# An antibody Fv against a haloarchaeal ArsR regulator

A tyrosine on one of the target's helices was the most distinctive residue of this site, with both antibody chains gathered around it and several glutamates nearby. The target was an ArsR family transcriptional regulator from Halobacteriales, possibly a single domain of the full protein. All structures here were computed, and every statement about binding is a prediction of interface quality that no experiment has tested.

Target sequence: MCCCTEQTYRDWESQLDDLTPSAKFVYTVLEYEGPLTQKTLAEETRLSQRSVRSALSDLTEAGLVEERIYPADARQRLYALDTE

Starting Fv: VH: EVQLQQSGAELVKPGASVKLSCTASGFTFTSSNMHWVKQRPEQGLEWIGRIVRDTGFTRYDPKFQGKATITADTSSNSAYLQVSSLTSEDTAVYYCARFVVILFALAYWGQGTSVTVSS VL: DIQMTQTTSSLSASLGDRVTISCRASQDISDRLNWYQQKPDGTVKLLIYYADKLQSGVPSRFSGSGSGTDYSLTISNLEQEDVATYFCQQSYSKLLTFGGGTKLEIK

Predicted starting complex, target first:
Amino acid sequence: MCCCTEQTYRDWESQLDDLTPSAKFVYTVLEYEGPLTQKTLAEETRLSQRSVRSALSDLTEAGLVEERIYPADARQRLYALDTE
Amino acid sequence: EVQLQQSGAELVKPGASVKLSCTASGFTFTSSNMHWVKQRPEQGLEWIGRIVRDTGFTRYDPKFQGKATITADTSSNSAYLQVSSLTSEDTAVYYCARFVVILFALAYWGQGTSVTVSS
Amino acid sequence: DIQMTQTTSSLSASLGDRVTISCRASQDISDRLNWYQQKPDGTVKLLIYYADKLQSGVPSRFSGSGSGTDYSLTISNLEQEDVATYFCQQSYSKLLTFGGGTKLEIK
């Protein structure tokens, strides 16, 4: 799905595939679009809800994404890049 | 099938404001990721900005900051462009277009709305 | 911002010809380059995305190529319906920019 591969410099001892293709694509979409709900991420990426959830879990564990309250609908969360 | 229907042509006076609408239809494409593009006669296409449905956040080309205001109404699947303090330089066709993220492209375009600013 | 340059503003060709339209970006845009067709009536359609991917419903006589800063749109076997203005556009930046357009006429 994603047309590009990108390698991170953070852990030079473990330099291969720290993230799945789906997780990299979700990261790219959040970088480009800003904060989004899981529902909108699935719609925009054409990934399944399960794949989006897995990608967001991986990104959150990697410290790349944070979860925020979605004011318009408290049953949902916004996901945003964890940038400083 | 996604269709973007824009409001009709406008003839307006300098100093006024105009609000243009764009309504999306299509059961799988109710995204609020709507972009606006300006085309003056004899000039090319200029990206104005876009709005994101989930947050209402907008981003504008700096040339349009303070000149253009993009809003959306989720309940009617519509986005709006307001252009303020109209001058002859605002005479143009204004397009709405839907950005499709998996393509990184403006995949669906409205028919355009002609705005003529004339005394 | 990223400037997109189409140095040829208009060109004229014959039916059946092969036509190439060039586009240059002011920096590497990593193939995030799109081509649009604007018909004389103002109708705009996406032709090519990701530099060389054909949008659904676009005839296969349209093709895209290039990388980095230099990109091209090729129309093989030119038809009357291809009379239009062609714009390149980059989506690498969050601030989208278009080339100036290339108007194609049939002589």
């Amino acid at each position: 799905m994603c047309c590009c591969t990108e390698q991170t410099y953070r852990d030079w001892e473990s330099q291969l595939d720290d993230l799945t293709p789906s997780a990299k694509f979700v990261y790219t979409v959040l970088e480009y679009e800003g904060p989004l709900t899981q529902k909108t991420l699935a719609e925009e990426t054409r990934l399944s809800q399960r794949s989006v959830r897995s990608a967001l879990s991986d990104l959150t564990e990697a410290g790349l994404v944070e979860e925020r309250i979605y004011p318009a609908d408290a049953r949902q969360r916004l996901y945003a890049l964890d940038t400083e | 099938e996604v269709q973007l229907q824009q409001s009709g042509a406008e003839l307006v006076k300098p100093g006024a404001s105009v609000k243009l609408s764009c309504t999306a239809s299509g059961f799988t494409f109710t995204s609020s990721n709507m972009h606006w593009v300006k085309q003056r006669p004899e000039q090319g296409l200029e990206w104005i900005g876009r709005i994101v449905r989930d947050t209402g956040f907008t981003r504008y080309d700096p040339k349009f900051q303070g000149k253009a205001t993009i809003t959306a109404d989720t309940s009617s699947n519509s986005a709006y462009l307001q252009v303020s303090s109209l001058t002859s330089e605002d005479t143009a066709v204004y397009y709405c277009a839907r950005f499709v993220v998996i393509l990184f492209a403006l995949a669906y375009w409205g028919q355009g709305t002609s705005v003529t600013v004339s005394s | 911002d990223i400037q997109m340059t189409q140095t040829t503003s208009s060109l004229s060709a014959s039916l059946g010809d092969r036509v190439t339209i060039s586009c240059r970006a002011s920096q590497d845009i990593s193939d995030r380059l799109n081509w649009y067709q604007q018909k004389p009536d103002g109708t705009v359609k996406l032709l090519i995305y990701y530099a060389d991917k054909l949008q659904s419903g676009v005839p296969s006589r349209f093709s895209g190529s290039g990388s980095g800063t230099d990109y091209s749109l090729t129309i093989s076997n030119l038809e009357q319906e291809d009379v239009a203005t062609y714009f390149c556009q980059q989506s690498y930046s969050k601030l989208l920019t278009f080339g100036g357009g290339t108007k194609l006429e049939i002589k």

Residues are numbered sequentially along each chain, not by an antibody convention, and binder residues are marked heavy or light. Each variant was built on and compared with the reference, the best design up to that point.

In the starting model, target Y32 lay against heavy F99 and F104 and hydrogen-bonded to the backbone of light S91 and S93. Heavy V101 and I102, in CDR-H3, covered a surface running from target F25 and V29 to E44, T45 and R46. CDR-H2 met the target's P35–T40 stretch, along with E43, Y70 and L78.

## The CDR-L3 and CDR-H2 contacts

Light L96W gave a predicted loss, and the starting design remained the reference. The leucine, in CDR-L3, had only grazed target Y32. The variant could not be placed on the target with confidence, so the tryptophan's contacts were unknown. An indole may have been too bulky for the already crowded surroundings of the tyrosine.

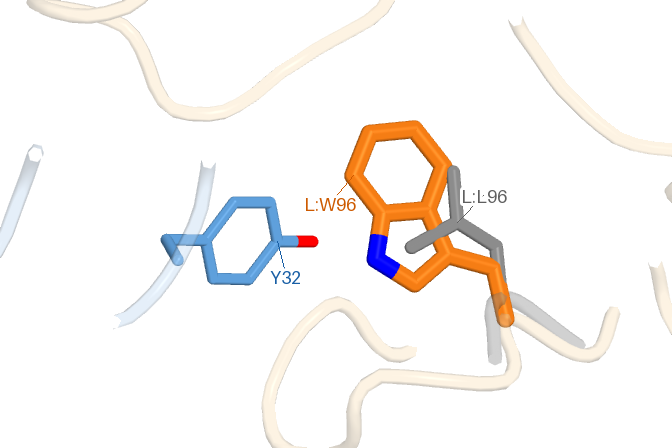
Light L96W near target Y32, with the variant laid onto the earlier pose, the old side chain in gray, the new one in orange and target residues in blue. Dashes in these pictures mark polar contacts in a single prediction; a bond that most other predictions lack is treated as absent in the text.

Heavy T55M was disfavored by the calculation and was dropped. This CDR-H2 threonine had rested against target P35 and L78. Methionine could in principle suit such nonpolar neighbors, but no reliable pose emerged. One possible reading was that a long, flexible side chain fitted less well than a compact, branched one.

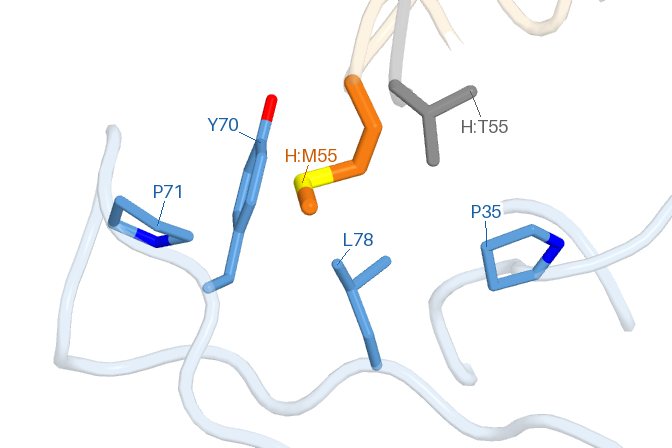
Heavy T55M with target P35, Y70, P71 and L78.

With light K94R, the modelled interaction got weaker, leaving the reference unchanged. The CDR-L3 lysine had donated a hydrogen bond to the backbone of target E31. Arginine kept the positive charge but presented it on a broad, flat group with different bonding geometry. The pose was too uncertain to show whether that mattered, though charge alone evidently did not make the two interchangeable.

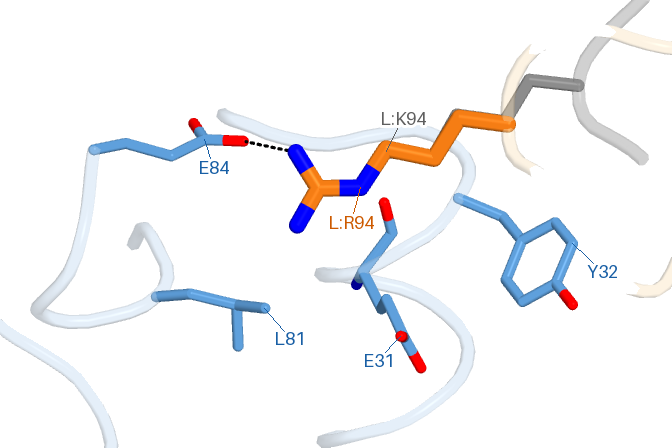
Light K94R with target E31, Y32, L81 and E84.

## Across the heavy and light loops

Heavy R53H/F57Y/V101N combined with light K94W produced a large predicted loss and was discarded. In the reference, heavy R53 had formed a salt bridge with target E43 and a hydrogen bond with T40, while heavy F57 had leaned on target P35. Heavy V101 had packed against target V29, E33 and E44, and light K94 had supplied the backbone bond just described.

The replacements removed positive charge facing an acidic surface and put a polar amide at a packing position. Either could have been costly, but with simultaneous changes and no dependable pose, the loss could not be assigned.

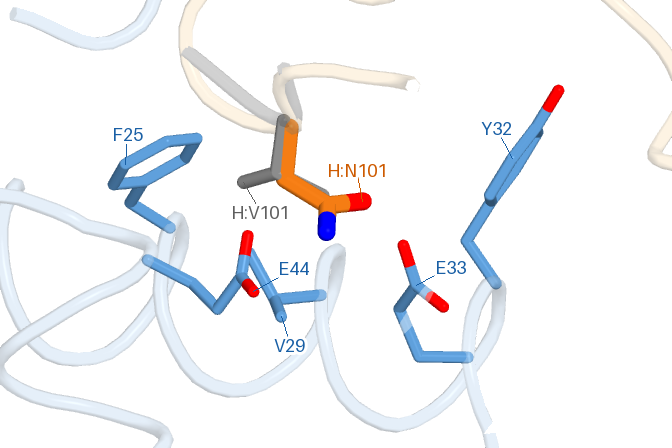
Heavy V101N, with the variant laid onto the earlier pose, among target F25, V29, Y32, E33 and E44.

Heavy D54E/V101I/I102E with light S30R was also a far poorer predicted binder and was not kept. Heavy D54 had hydrogen-bonded to target T37, T40 and Y70 and packed against L36. Heavy I102 had covered target F25, T45 and R46, next to the patch held by heavy V101, whereas light S30 had made no lasting contact.

Again the model gave no trustworthy placement. Lengthening the aspartate could have disturbed its hydrogen bonds, and charging a hydrophobic contact could have spoiled its packing, but this variant did not separate those possibilities.

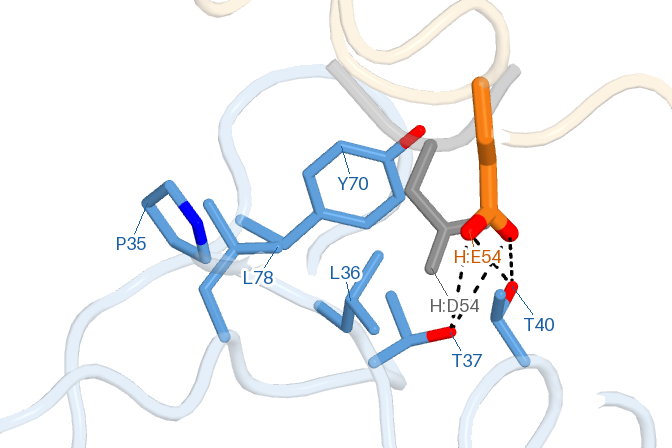
Heavy D54E with target P35, L36, T37, T40, Y70 and L78.

## Around target R46 and Y32

Heavy V100E brought a predicted gain and became the reference. The CDR-H3 valine had only brushed target R46, whereas the glutamate formed a salt bridge with it. R46 was a basic residue in a largely acidic site, and pairing with it probably turned an underused position into a productive one.

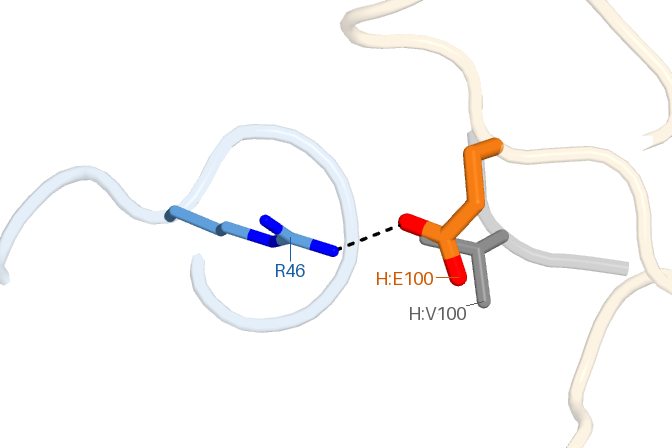
Heavy V100E beside target R46.

Heavy F99I was expected to hurt binding, so the phenylalanine stayed. Its ring had packed against target Y32, but the isoleucine contacted E33 instead. Heavy N33 and H35 picked up hydrogen bonds to target E33, while heavy I102 lost its contact with target F25 and light K94 lost its bond to the target E31 backbone. The new polar contacts apparently did not make up for the aromatic packing and the other losses.

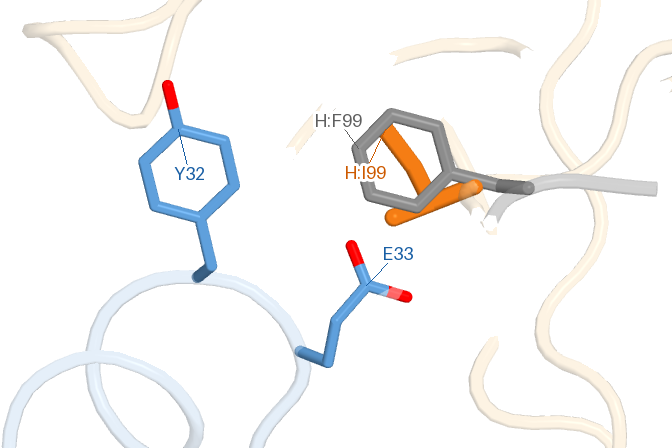
Heavy F99I with target Y32 and E33.

The calculation favored heavy F29Y, which was carried forward alongside heavy E100. The CDR-H1 phenylalanine had had no consistent contact with the target, but the tyrosine packed against target E43 and R46. A ring bearing a hydroxyl plausibly suited this charged edge better than a wholly nonpolar one, although no hydrogen bond from it was identified.

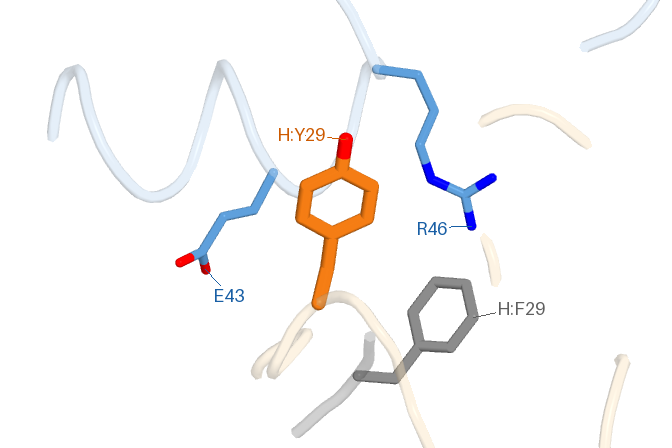
Heavy F29Y near target E43 and R46, with the old binder laid onto the new pose.

## The light-chain periphery and the target helices

Light Y50R left predicted binding essentially unchanged and was not adopted. Neither side chain at this CDR-L2 position engaged the target steadily. Elsewhere, a hydrogen bond between heavy S32 and target E44 disappeared without evident cost. Adding a positive charge with no partner seemed to offer little, even against an acidic protein.

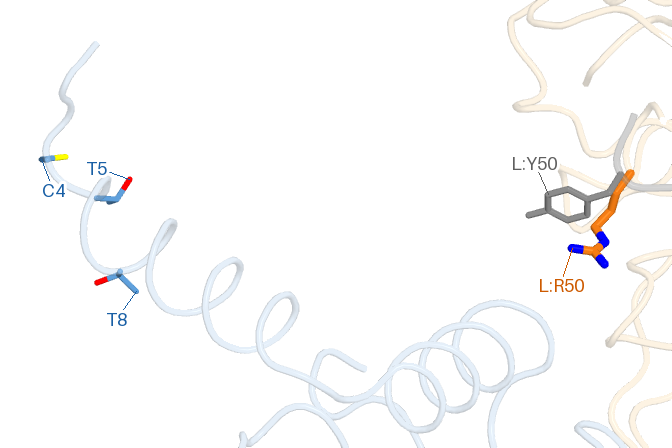
Light Y50R with target C4, T5 and T8.

For heavy Y29P/N33Y/R59A with light S91I, the modelled interaction became much weaker, and the reference stood. Proline at heavy 29 gave up the packing on target E43 and R46. Tyrosine at heavy 33 exchanged a hydrogen bond to target E33 for packing on L36 and E44, and alanine at heavy 59 lost a marginal contact with target Y32.

Light I91 packed on target Y32 but lacked the backbone hydrogen bond the serine had made, and heavy V101 newly reached target F25. Overall, the variant traded hydrogen bonds for packing and gave up an earlier improvement, though no single replacement could be blamed.

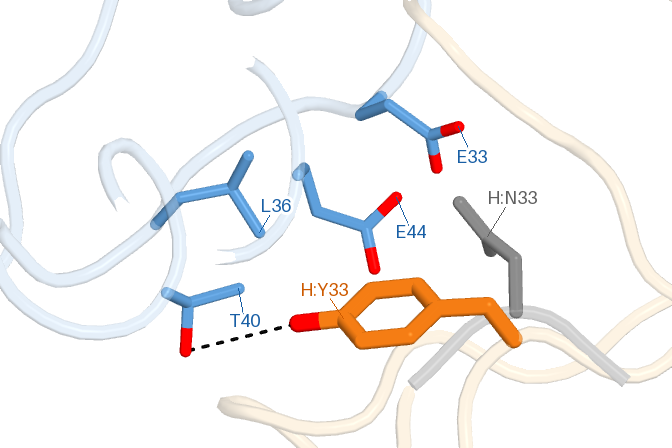
Heavy N33Y with target E33, L36, T40 and E44.

Heavy I102E, this time alone, caused a large predicted loss and was rejected. The glutamate still lay against target F25, T45 and R46, as the isoleucine had. Heavy R50 even gained a hydrogen bond to the backbone of target Y32, and heavy V101 gained packing on target E33.

The contacts therefore did not explain the result. A likely cause was the cost of partly burying a carboxylate against a phenyl ring. Unlike heavy E100, this glutamate formed no salt bridge with target R46 to compensate. The same replacement may have contributed to the earlier loss when it came in combination.

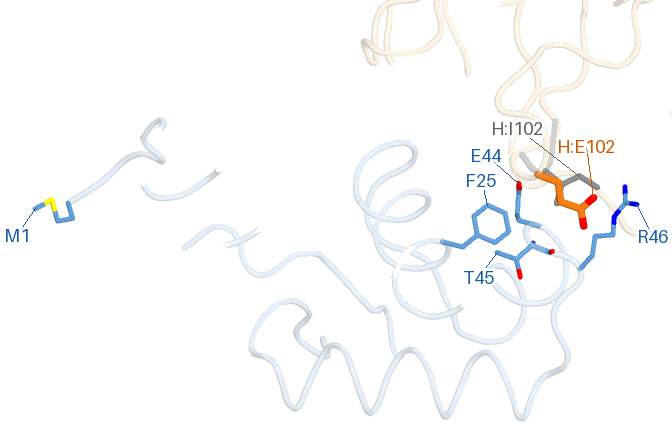
Heavy I102E with target M1, F25, E44, T45 and R46.

## The heavy-chain face from target L36 to E44

Heavy S31N/V52I/T55I/V101I was a better predicted binder and took over as the reference. Heavy S31 had scarcely reached target E44, while the asparagine packed against and hydrogen-bonded to E43. Heavy I52 turned a glancing contact with target L36 into firm packing, and heavy I55 shifted from target P35 and L78 to L36 and Y70. Heavy I101 kept target V29 and E44 and added Y32 and E33.

Around them, heavy R50 gained a salt bridge and a hydrogen bond to the backbone at target E33, and heavy F57 settled on target L78. Heavy S32 lost its bond to target E44, and heavy D54 lost its contacts with target L36 and the T37 backbone. Fuller packing by branched side chains was a reasonable explanation, but the credit belonged to the set, especially as heavy V101I had also appeared in a strongly disfavored combination.

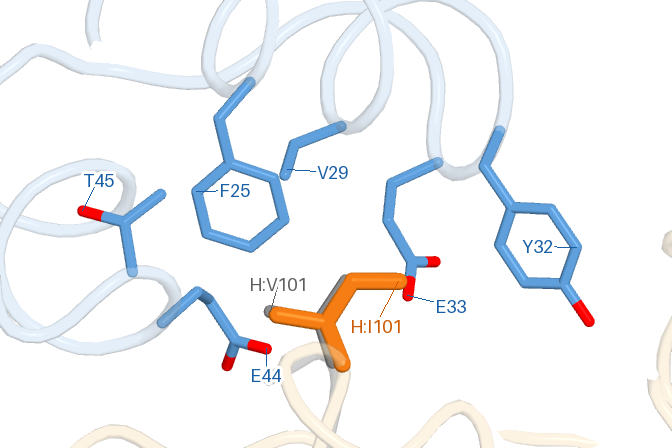
Heavy V101I among target F25, V29, Y32, E33, E44 and T45.

Heavy D54S was expected to help and was retained in the reference. By this stage the aspartate hydrogen-bonded to target T40 but also sat close to the like charge of E43. Serine kept the hydrogen bond without the charge, so relief of repulsion was the likely benefit. Heavy S32 gained a bond from its backbone to target E44, and the prediction improved even though heavy Y29 and N31 lost their contacts with target E43.

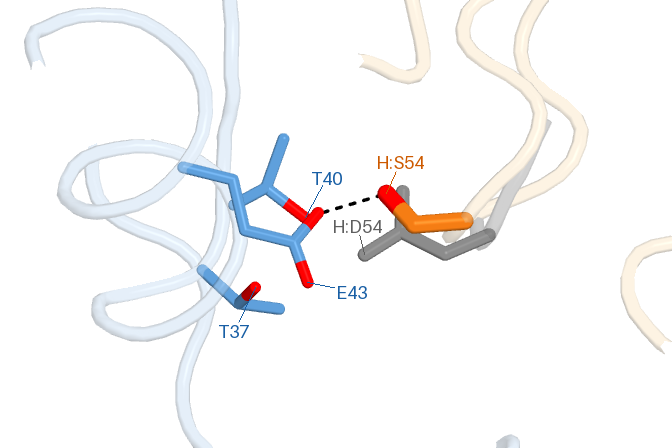
Heavy D54S with target T37, T40 and E43.

Heavy S32A/I55E/I102N/F104L was strongly disfavored by the calculation and was set aside. Heavy S32 had hydrogen-bonded to target E43 and E44, whereas the alanine made only faint contact with E44. Heavy E55 left target L36 and Y70 to form hydrogen bonds with T37 and T40. Heavy N102 kept target F25 but lost T45 and R46, and heavy L104 kept target Y32 but lost T28. The bond from heavy N33 to target E44 also went.

The new hydrogen bonds apparently could not offset the lost bonds and thinner hydrophobic coverage, although the individual costs remained unresolved.

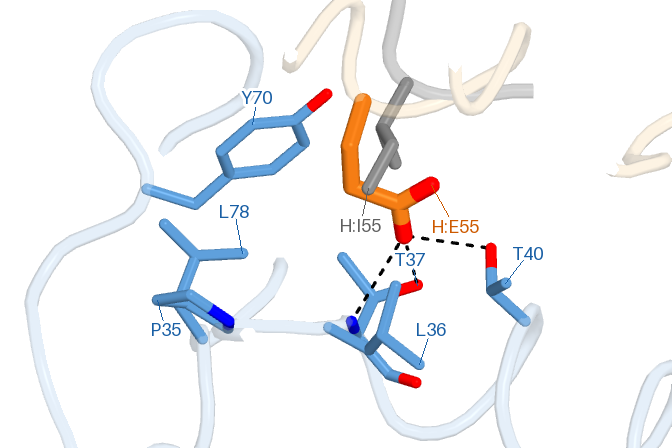
Heavy I55E with target P35, L36, T37, T40, Y70 and L78.

Heavy S32Y/F57S/E100V/L103E gave a predicted loss and did not displace the reference. Heavy Y32 made none of the serine's bonds to target E43 and E44, and heavy S57 no longer reached target L78. Returning heavy 100 to valine removed the salt bridge with target R46, while heavy 103 had no stable contact before or after.

Heavy N31 gained a bond to target E44 as heavy N33 lost one, and heavy I52 added packing on target E33. The broken salt bridge was a credible contributor, given its earlier benefit, but it was not isolated here.

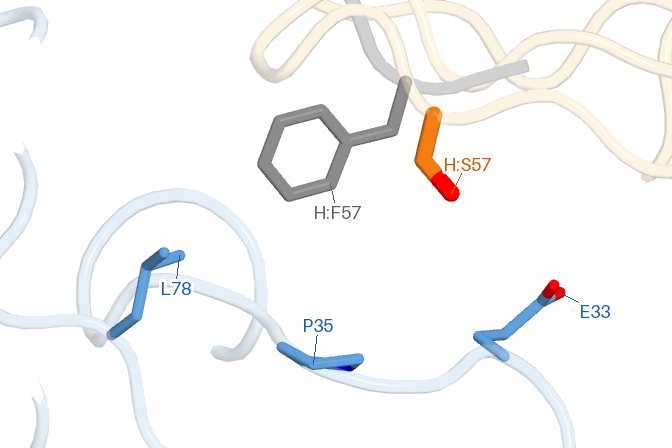
Heavy F57S with target E33, P35 and L78.

## The resulting interface

The best design carried heavy F29Y/S31N/V52I/D54S/T55I/V100E/V101I with the original light chain. It was a far better predicted binder than the starting design, and its interface was modelled with confidence.

Final Fv: VH: EVQLQQSGAELVKPGASVKLSCTASGFTYTNSNMHWVKQRPEQGLEWIGRIIRSIGFTRYDPKFQGKATITADTSSNSAYLQVSSLTSEDTAVYYCARFEIILFALAYWGQGTSVTVSS VL: DIQMTQTTSSLSASLGDRVTISCRASQDISDRLNWYQQKPDGTVKLLIYYADKLQSGVPSRFSGSGSGTDYSLTISNLEQEDVATYFCQQSYSKLLTFGGGTKLEIK

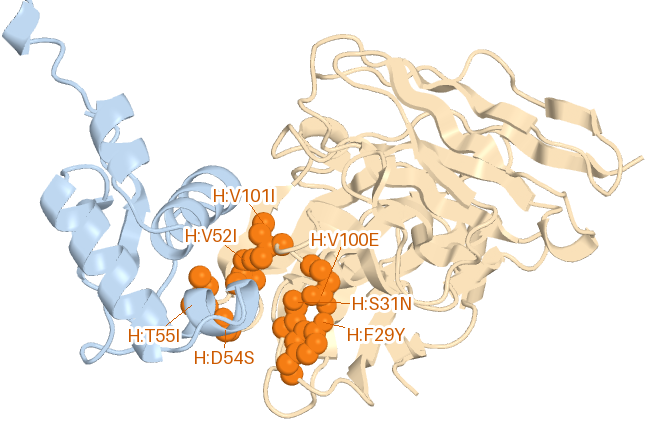
The whole final complex, with the target in pale blue, the binder in pale orange and side chains that differ from the start as orange spheres.

The predictions favored enclosing target Y32 with an aromatic ring at heavy 99, supported by heavy F104 and backbone hydrogen bonds from light S91 and S93. They also favored light L96 over tryptophan and light K94 over arginine. On the nonpolar surfaces, the clearest preference was for isoleucine over glutamate at heavy 102, against target F25 and T45. Isoleucines at heavy 52, 55 and 101, covering target L36, Y70 and V29, were favored only as part of a set.

Charge was favored where it had a partner. Glutamate at heavy 100 paired with target R46, with tyrosine at heavy 29 packed alongside, and heavy R50 and R59 paired with target E33 in the final model. Near target T40, E43 and E44, the preferred design used small neutral hydrogen-bonding side chains at heavy 32, 33 and 54. The predictions argued against an acid close to target E43, an unpaired charge on the F25 patch, and giving up the aromatic packing on Y32.